# Reading the interface between a minibinder and ZipA

Our starting design was a 63-residue minibinder, set against the cell division protein ZipA from Candidatus Accumulibacter. All structures and binding outcomes here came from computation, not measurement.

Target sequence: MGAVELPLREPALQAAAQLDEFCAGVDIQIGINVVSHGQVFAGTKLRSLAESAGMVLDGEGRFVRRDEEGRLLYALLNQETQGFSGESIRSQTTHGVTFLLDVPRVANGDRVLSQMVEQARRFADALHGQLVDDNRRPLSESAIEPIRRQVLQYQLAMAHRQLPAGGPLAQRLFS

Starting binder: MTKEELRKKLEELLDKAEEKQKKNKPKTETTDDGIRVKKWEDPKDSPYTERQAALIILVLIEQ

Here is the predicted structure of the unmutated complex.
């Protein structure tokens, strides 16, 4: 009774391949960027803004926002090579930060995306930076609306396949 | 193989995939629509072997 040595029938292999293709297709992230116009963003100001937004610095160098049950909603990352560190953040500077939504791992991703964009806009205003998408285009509502709809469609498809986004199985398959 | 044995194997495979993802980070590519897609340059670093095996087990459990 070897694990991967079980005799597999062609229909089971085909079903698994189709599910794998689906998982690969929904394993996406949405990044919203705040970039400087040349000035540096001070780490102390970034920390103040992040903490005021209910975010906490994690051990992997990013600020994270969680819901009341402790489930991850989105993260704030440094665009430059060093992550944020509680010991060095007072002396850190950067020219850009990214808000990141991991679509298959977060429930209600369309609503979370809207919350993340609103927060990123507040950061851009406070830092006097520019809010851009991952293609360096200014982020407008007309640009974000199709992405929000696509996130919703991906997560509806996940739920239909008994793989609800942010659920325990999705957290394991996309971790 | 019983369902209980399959569930144990599923947990083992998911644990291995999680360990790989903690150790290794994929690159991302951005589509024209502004979406990041994960790309693994070295197959050994990806969780895909364990994930594919886990998906086979999930199909078997549902039969």
């Amino acid at each position: 009774m070897g694990a991967v040595e079980l005799p597999l029938r062609e229909p089971a292999l085909q079903a698994a391949a189709q599910l794998d293709e689906f998982c690969a297709g929904v394993d996406i992230q949405i990044g919203i960027n705040v970039v400087s116009h040349g000035q540096v963003f001070a780490g102390t100001k970034l920390r103040s803004l992040a903490e005021s937004a209910g975010m906490v610095l994690d051990g992997e160098g990013r600020f994270v926002r969680r819901d009341e049950e402790g489930r991850l909603l989105y993260a704030l990352l440094n665009q430059e090579t060093q992550g944020f560190s509680g010991e060095s953040i007072r002396s850190q500077t950067t020219h850009g930060v990214t808000f990141l939504l991991d679509v298959p791992r977060v429930a209600n991703g369309d609503r979370v995306l809207s919350q993340m964009v609103e927060q990123a806009r507040r950061f851009a205003d406070a830092l006097h930076g520019q809010l851009v998408d991952d293609n360096r285009r200014p982020l407008s509502e007309s640009a974000i609306e199709p992405i929000r709809r696509q996130v919703l469609q991906y997560q509806l498809a996940m739920a239909h396949r008994q793989l609800p986004a942010g659920g325990p199985l999705a957290q394991r398959l996309f971790s | 193989m019983t369902k209980e044995e399959l569930r144990k194997k599923l947990e083992e495979l998911l644990d291995k995939a999680e360990e790989k993802q903690k150790k290794n980070k994929p690159k991302t590519e951005t589509t024209d629509d502004g979406i990041r897609v994960k790309k693994w340059e070295d197959p050994k670093d990806s969780p895909y072997t364990e994930r594919q095996a886990a998906l086979i087990i999930l199909v078997l459990i549902e039969q």

The binder sat on ZipA in three places. Its first helix surrounded the target's Arg172 with Glu11, Leu14, Asp15 and Glu18. Its second strand paired with the target's backbone at Gln29, while binder Arg36 and Lys38 formed salt bridges with target Asp134 and Asp27, respectively. Its second helix laid Leu55, Ile56, Leu58 and Val59 against a largely hydrophobic surface, including ZipA's Ala16, Leu19, Leu169 and Leu173.

## Trial 1: E5W/E18Q/K38E

All told, the E5W/E18Q/K38E variant was predicted to bind far more weakly than the start. It had no reliable placement. Binder Glu18 and Lys38 had both made salt bridges, so neutralizing one charge and reversing the other plausibly hurt.

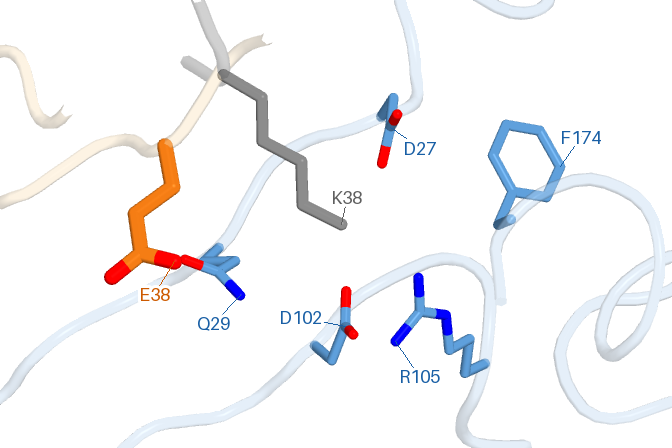
K38E overlaid on the earlier pose near Asp27 and Gln29, with the old side chain gray, the new one orange and target residues blue. The close-ups each come from a single predicted structure, whose polar contacts are dashed; the description keeps to bonds found in a majority of the models.

## Trial 2: D15E

With D15E, predicted binding weakened. The binder lost this position's salt bridge to target Arg172, and its pose shifted. The charge was unchanged, suggesting that side-chain length mattered.

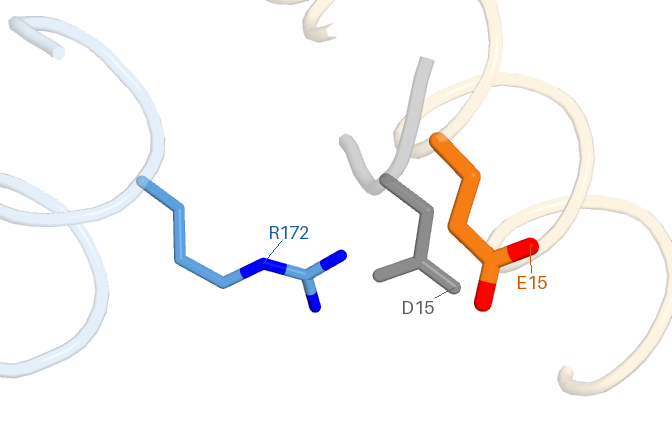
D15E with target Arg172.

## Trial 3: E5V/R36H/I56R

E5V/R36H/I56R was expected to weaken the complex greatly. No convincing pose emerged. Histidine may have been a poor substitute for the arginine reaching ZipA's Asp134, and binder position 56 brought charge to a hydrophobic contact.

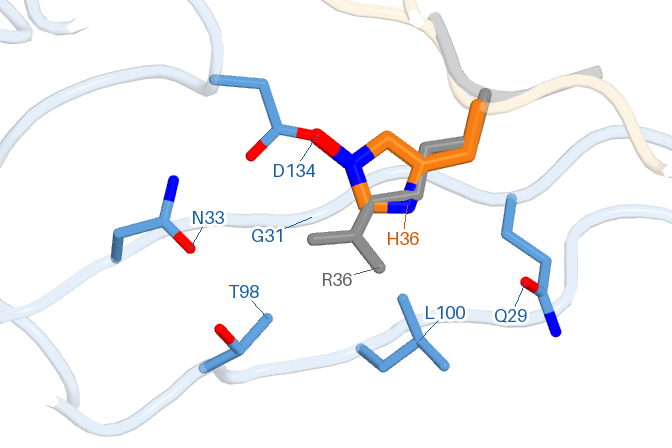
R36H with target Gln29, Leu100 and Asp134.

## Trial 4: L55K

Introduced into the binder, L55K improved the predicted affinity and became the running best. Leucine had rested against target Leu19, Asp20 and Leu173. Lysine left Leu173, kept the other two, reached Cys23 and formed a salt bridge with Asp20. Its hydrocarbon stem and charged tip apparently suited this boundary between greasy and acidic surface.

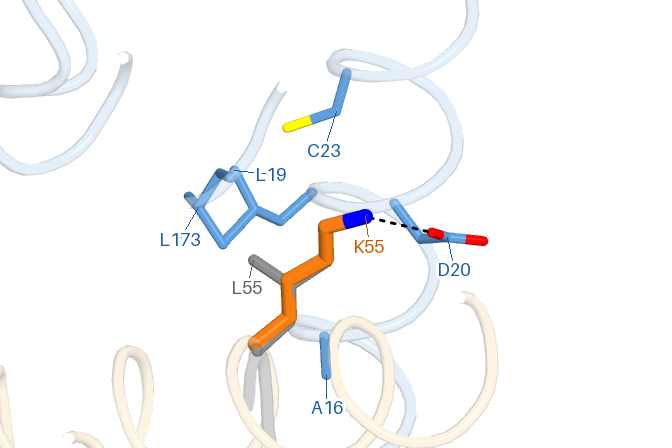
L55K with target Leu19, Asp20, Cys23 and Leu173.

## Trial 5: T49S/K55L

The T49S/K55L variant bound more weakly than the running best in the prediction. Binder position 49 made no lasting contact either way, so the likelier cause was losing the salt bridge to target Asp20.

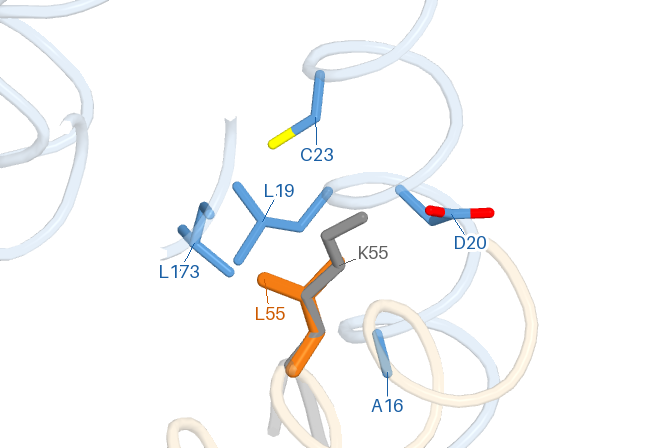
K55L with target Leu19, Asp20 and Leu173.

## Trial 6: K25Y/Y48N/L60I

With K25Y/Y48N/L60I, computed binding fell sharply. The pose became uncertain. Binder Tyr48 had hydrogen-bonded to target Asp20, while Lys25 and Leu60 had only grazed ZipA, but no single mutation could be blamed.

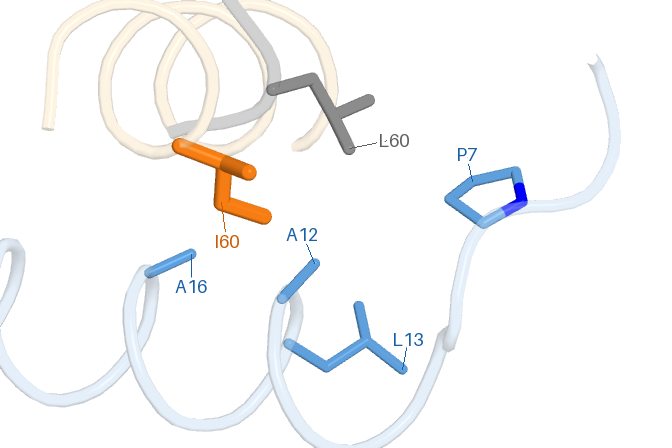
L60I overlaid on the earlier pose near target Ala12, Leu13 and Ala16.

## Trial 7: T28V/Q63Y

T28V/Q63Y was expected to strengthen the complex, and both mutations joined the running best. Binder position 28 still only brushed target Gln29. At the binder's end, glutamine had skimmed ZipA's Ala12, whereas tyrosine lay against Leu19 and Gln162 and hydrogen-bonded to the Arg161 backbone. That larger footprint offered a plausible explanation, although Q63Y was not tried alone.

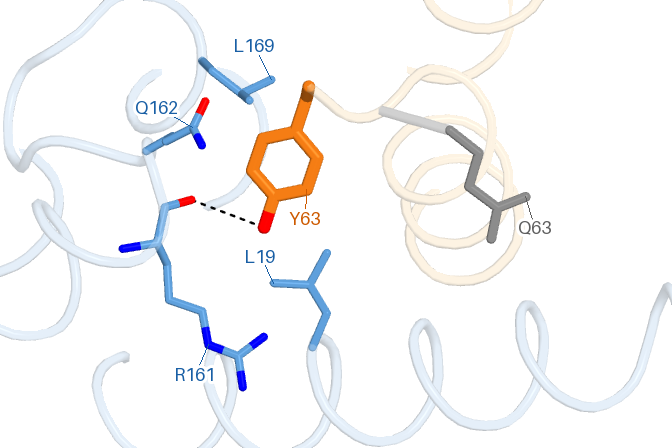
Q63Y, with the old binder overlaid on the new pose, near target Leu19, Arg161 and Gln162.

## Trial 8: W40Y

Introduced into the binder, W40Y left the predicted affinity about the same, and it was not kept. Neither aromatic ring held a steady contact with ZipA.

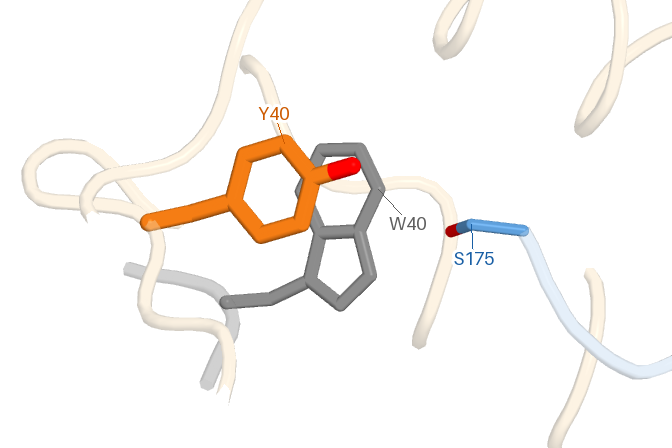
W40Y near target Ser175.

## Trial 9: V28I/A54I

All told, the V28I/A54I variant was modelled to bind much more weakly. Neither position changed its own contacts, yet binder Lys55 stopped nestling against target Asp20, and Thr30 lost a hydrogen bond to target Asp134. Extra bulk at position 54 may have disturbed the binder indirectly.

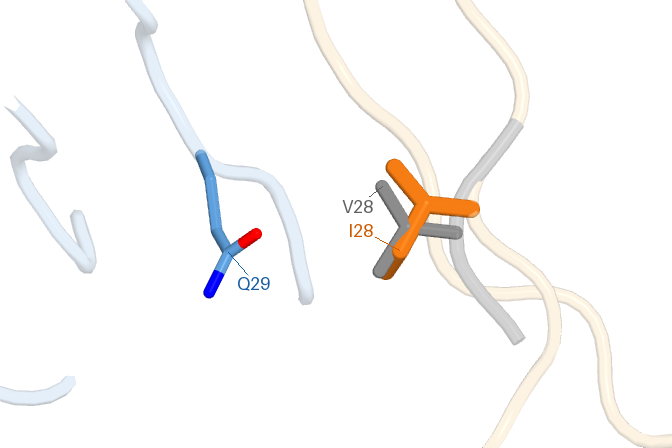
V28I with target Gln29.

## Trial 10: E18M/Q21H/R36L

With E18M/Q21H/R36L, predicted binding weakened drastically. The binder could not be placed with confidence. Methionine and leucine lacked the charges that had paired with target Arg172 and Asp134, and binder Gln21 had hydrogen-bonded to target Ser175.

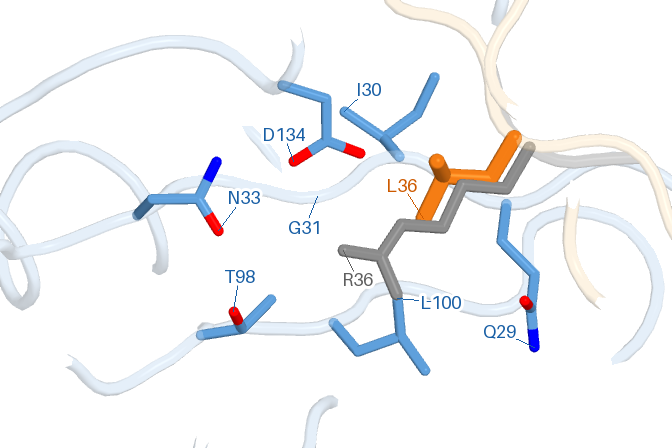
R36L with target Gln29, Leu100 and Asp134.

## Trial 11: L6K/R51K/V59L

L6K/R51K/V59L was expected to weaken the complex severely. Binder position 6 stayed off the interface. Lys51 preserved the arginine's contacts with target Leu173 but lost its hydrogen bond to Ser175. Binder Val59 had fitted against ZipA's Ala12, Ala15 and Ala16; leucine merely grazed Leu19, perhaps being too long for that shallow surface.

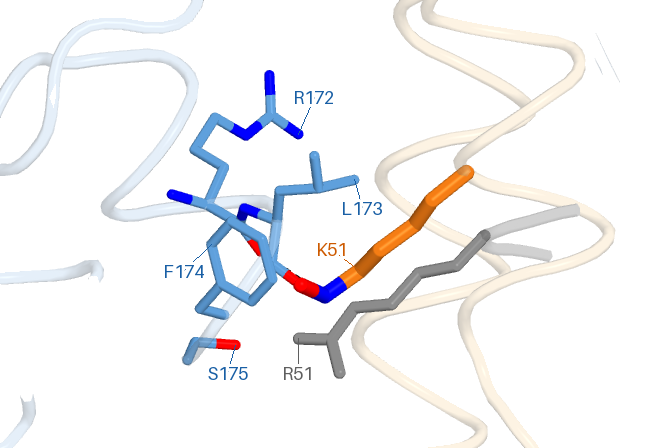
R51K with target Leu173 and Ser175.

## Trial 12: K55L

Introduced alone, K55L lowered the computed affinity substantially. Leucine regained target Leu173 but gave up Cys23 and the salt bridge to Asp20. This isolated reversal supported the value of a positive charge there.

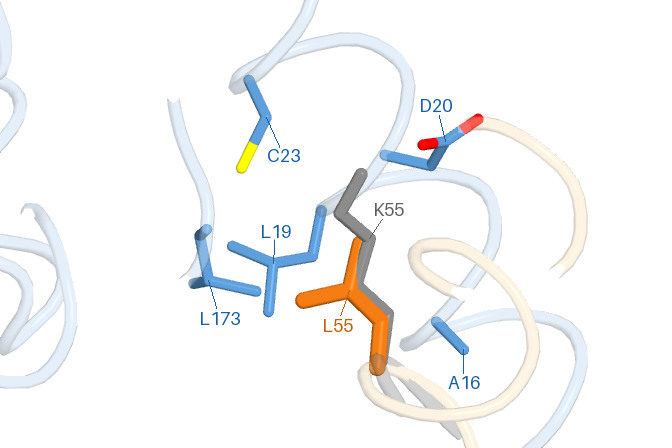
K55L with target Asp20, Cys23 and Leu173.

## Trial 13: L14V/R51T/Y63F

The L14V/R51T/Y63F variant was predicted to bind far more weakly. It yielded no trustworthy pose. Valine and threonine shortened side chains that had reached target Arg172 and Leu173, respectively, and phenylalanine removed the tyrosine's hydroxyl. Any of these could have contributed.

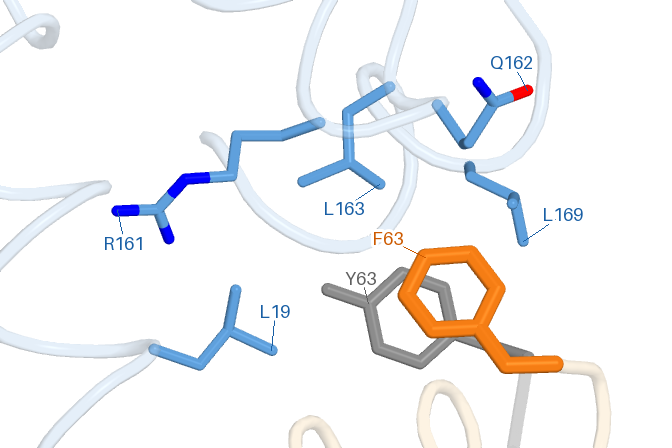
Y63F with target Leu19, Arg161 and Gln162.

## Trial 14: G34N/R36A/I56F

With G34N/R36A/I56F, modelled binding dropped steeply. Binder Asn34 gained hydrogen bonds to target Gly31, and Phe56 added contact with target Ala12. Binder Ala36 kept the backbone pairing with ZipA's Gln29 but lost the arginine's packing against Gln29, Leu100 and Asp134, along with its salt bridge. That loss may have outweighed the gains.

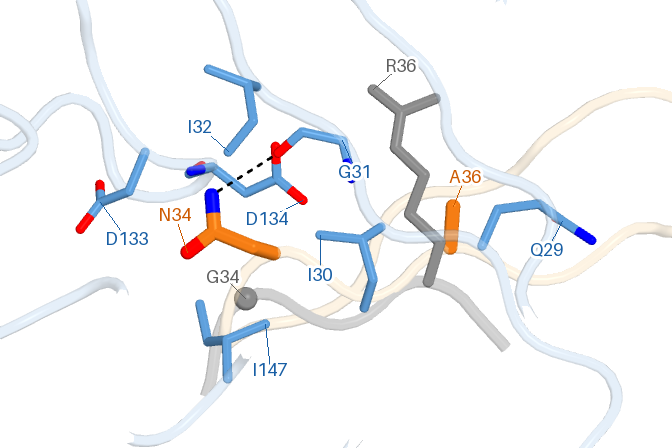
R36A and G34N with target Gln29, Gly31, Asp134 and Ile147.

## Trial 15: A54I/K55L

A54I/K55L was expected to leave the complex much weaker. The pose shifted, binder position 55 traded its salt bridge and packing for target Leu173 alone, and binder Leu58 came away from target Leu169 and Leu173. Binder Ile54 offered no steady contact in return.

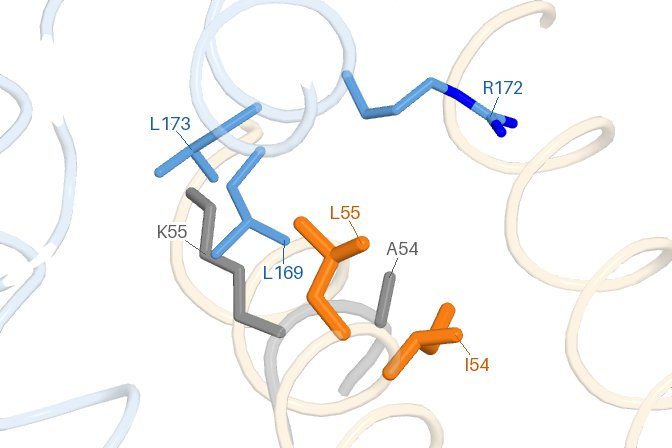
K55L and A54I, with the old binder overlaid on the new pose, near target Leu169 and Leu173.

## Trial 16: V28I/Y48H/I61L

Introduced together, V28I/Y48H/I61L improved the predicted affinity and became the running best. Binder positions 28 and 48 still only brushed target Gln29 and Asp20, and position 61 stayed clear, so the contacts did not explain the gain. V28I's presence here did point suspicion toward A54I in trial 9.

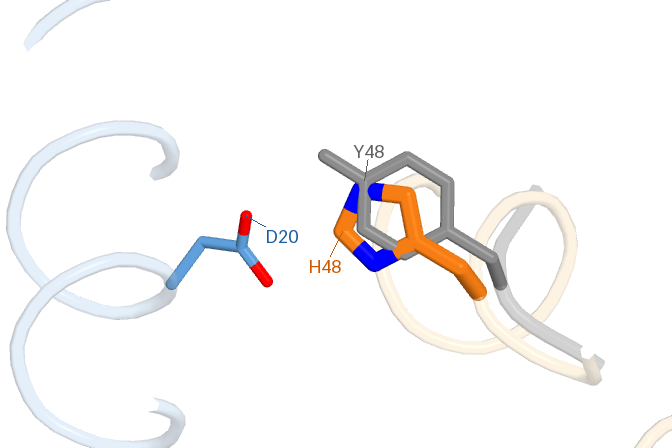
Y48H with target Asp20.

## Trial 17: A54I/K55L/V59I

All told, the A54I/K55L/V59I variant was computed to bind much more weakly. Binder Leu55 and Ile59 left the target helix carrying Ala16 and Asp20 for the region around Leu173. The binder's first helix also lost contacts with target Arg172, suggesting a broad disturbance.

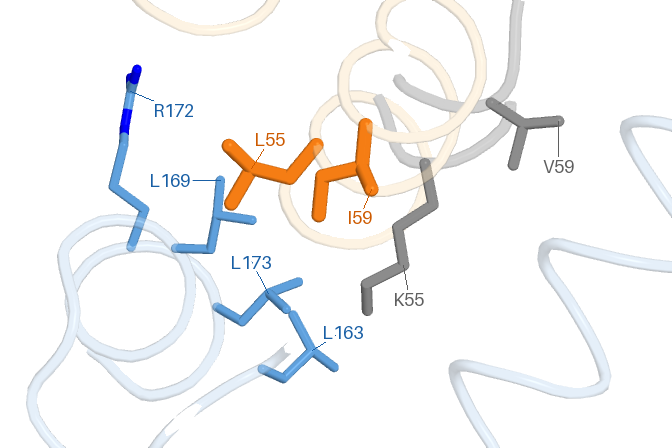
K55L and V59I, with the old binder overlaid on the new pose, near target Leu169, Arg172 and Leu173.

## Trial 18: D15K

With D15K, predicted binding weakened greatly. The salt bridge to target Arg172 vanished, the pose shifted, and binder Leu14 and Glu18 lost that arginine too. Like glutamate earlier, lysine was longer than aspartate, and its positive charge probably added repulsion.

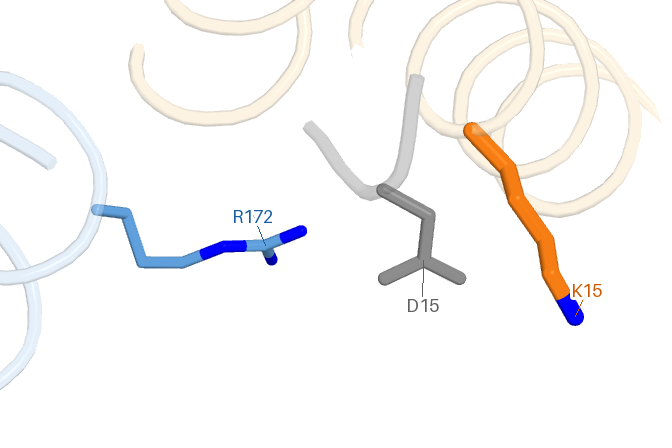
D15K with target Arg172.

## What ZipA asked of a binder

The best design came from trial 16 and carried T28I/Y48H/L55K/I61L/Q63Y relative to the start. It was predicted to bind far better than the starting design, with a confidently modelled interface.

Final binder: MTKEELRKKLEELLDKAEEKQKKNKPKIETTDDGIRVKKWEDPKDSPHTERQAAKIILVLLEY

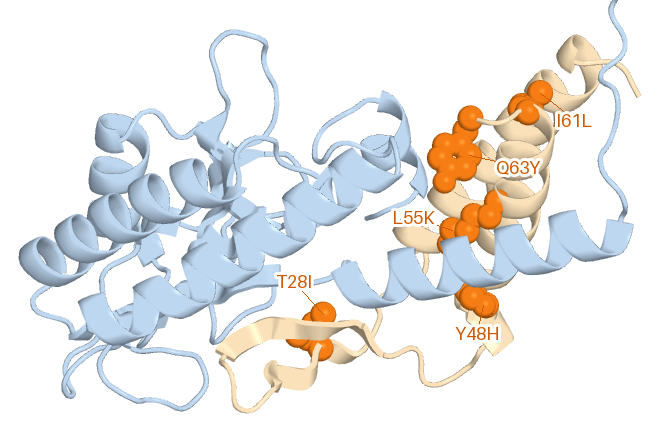
The final complex, with the target pale blue, the binder pale orange and side chains differing from the start as orange spheres.

The predictions favored an acidic cradle for target Arg172, built from binder Glu11, Asp15 and Glu18, with Leu14 alongside. At position 15, aspartate beat both a longer acid and a positive charge.

They favored long, positive side chains facing ZipA's aspartates: binder Lys55 at Asp20, Lys38 at Asp27 and Arg36 at Asp134. Lys55 had the clearest support, from single mutations in both directions. Binder Arg51, reaching target Leu173 and Ser175, also looked worth keeping, though it, Arg36 and Lys38 were only changed alongside other residues.

On the hydrophobic surface, the favored design set a compact Val59 against the target's alanines, Ile56 against Leu13 and Ala16, Leu58 against Leu169 and Leu173, and Tyr63 against Leu19, Gln162 and Leu169.

The predictions argued against trading the interface charges for hydrophobic residues and, less directly, against enlarging binder Ala54 or Val59. They favored a binder that met ZipA's charges with their opposites, at the right reach, around a closely fitted hydrophobic patch.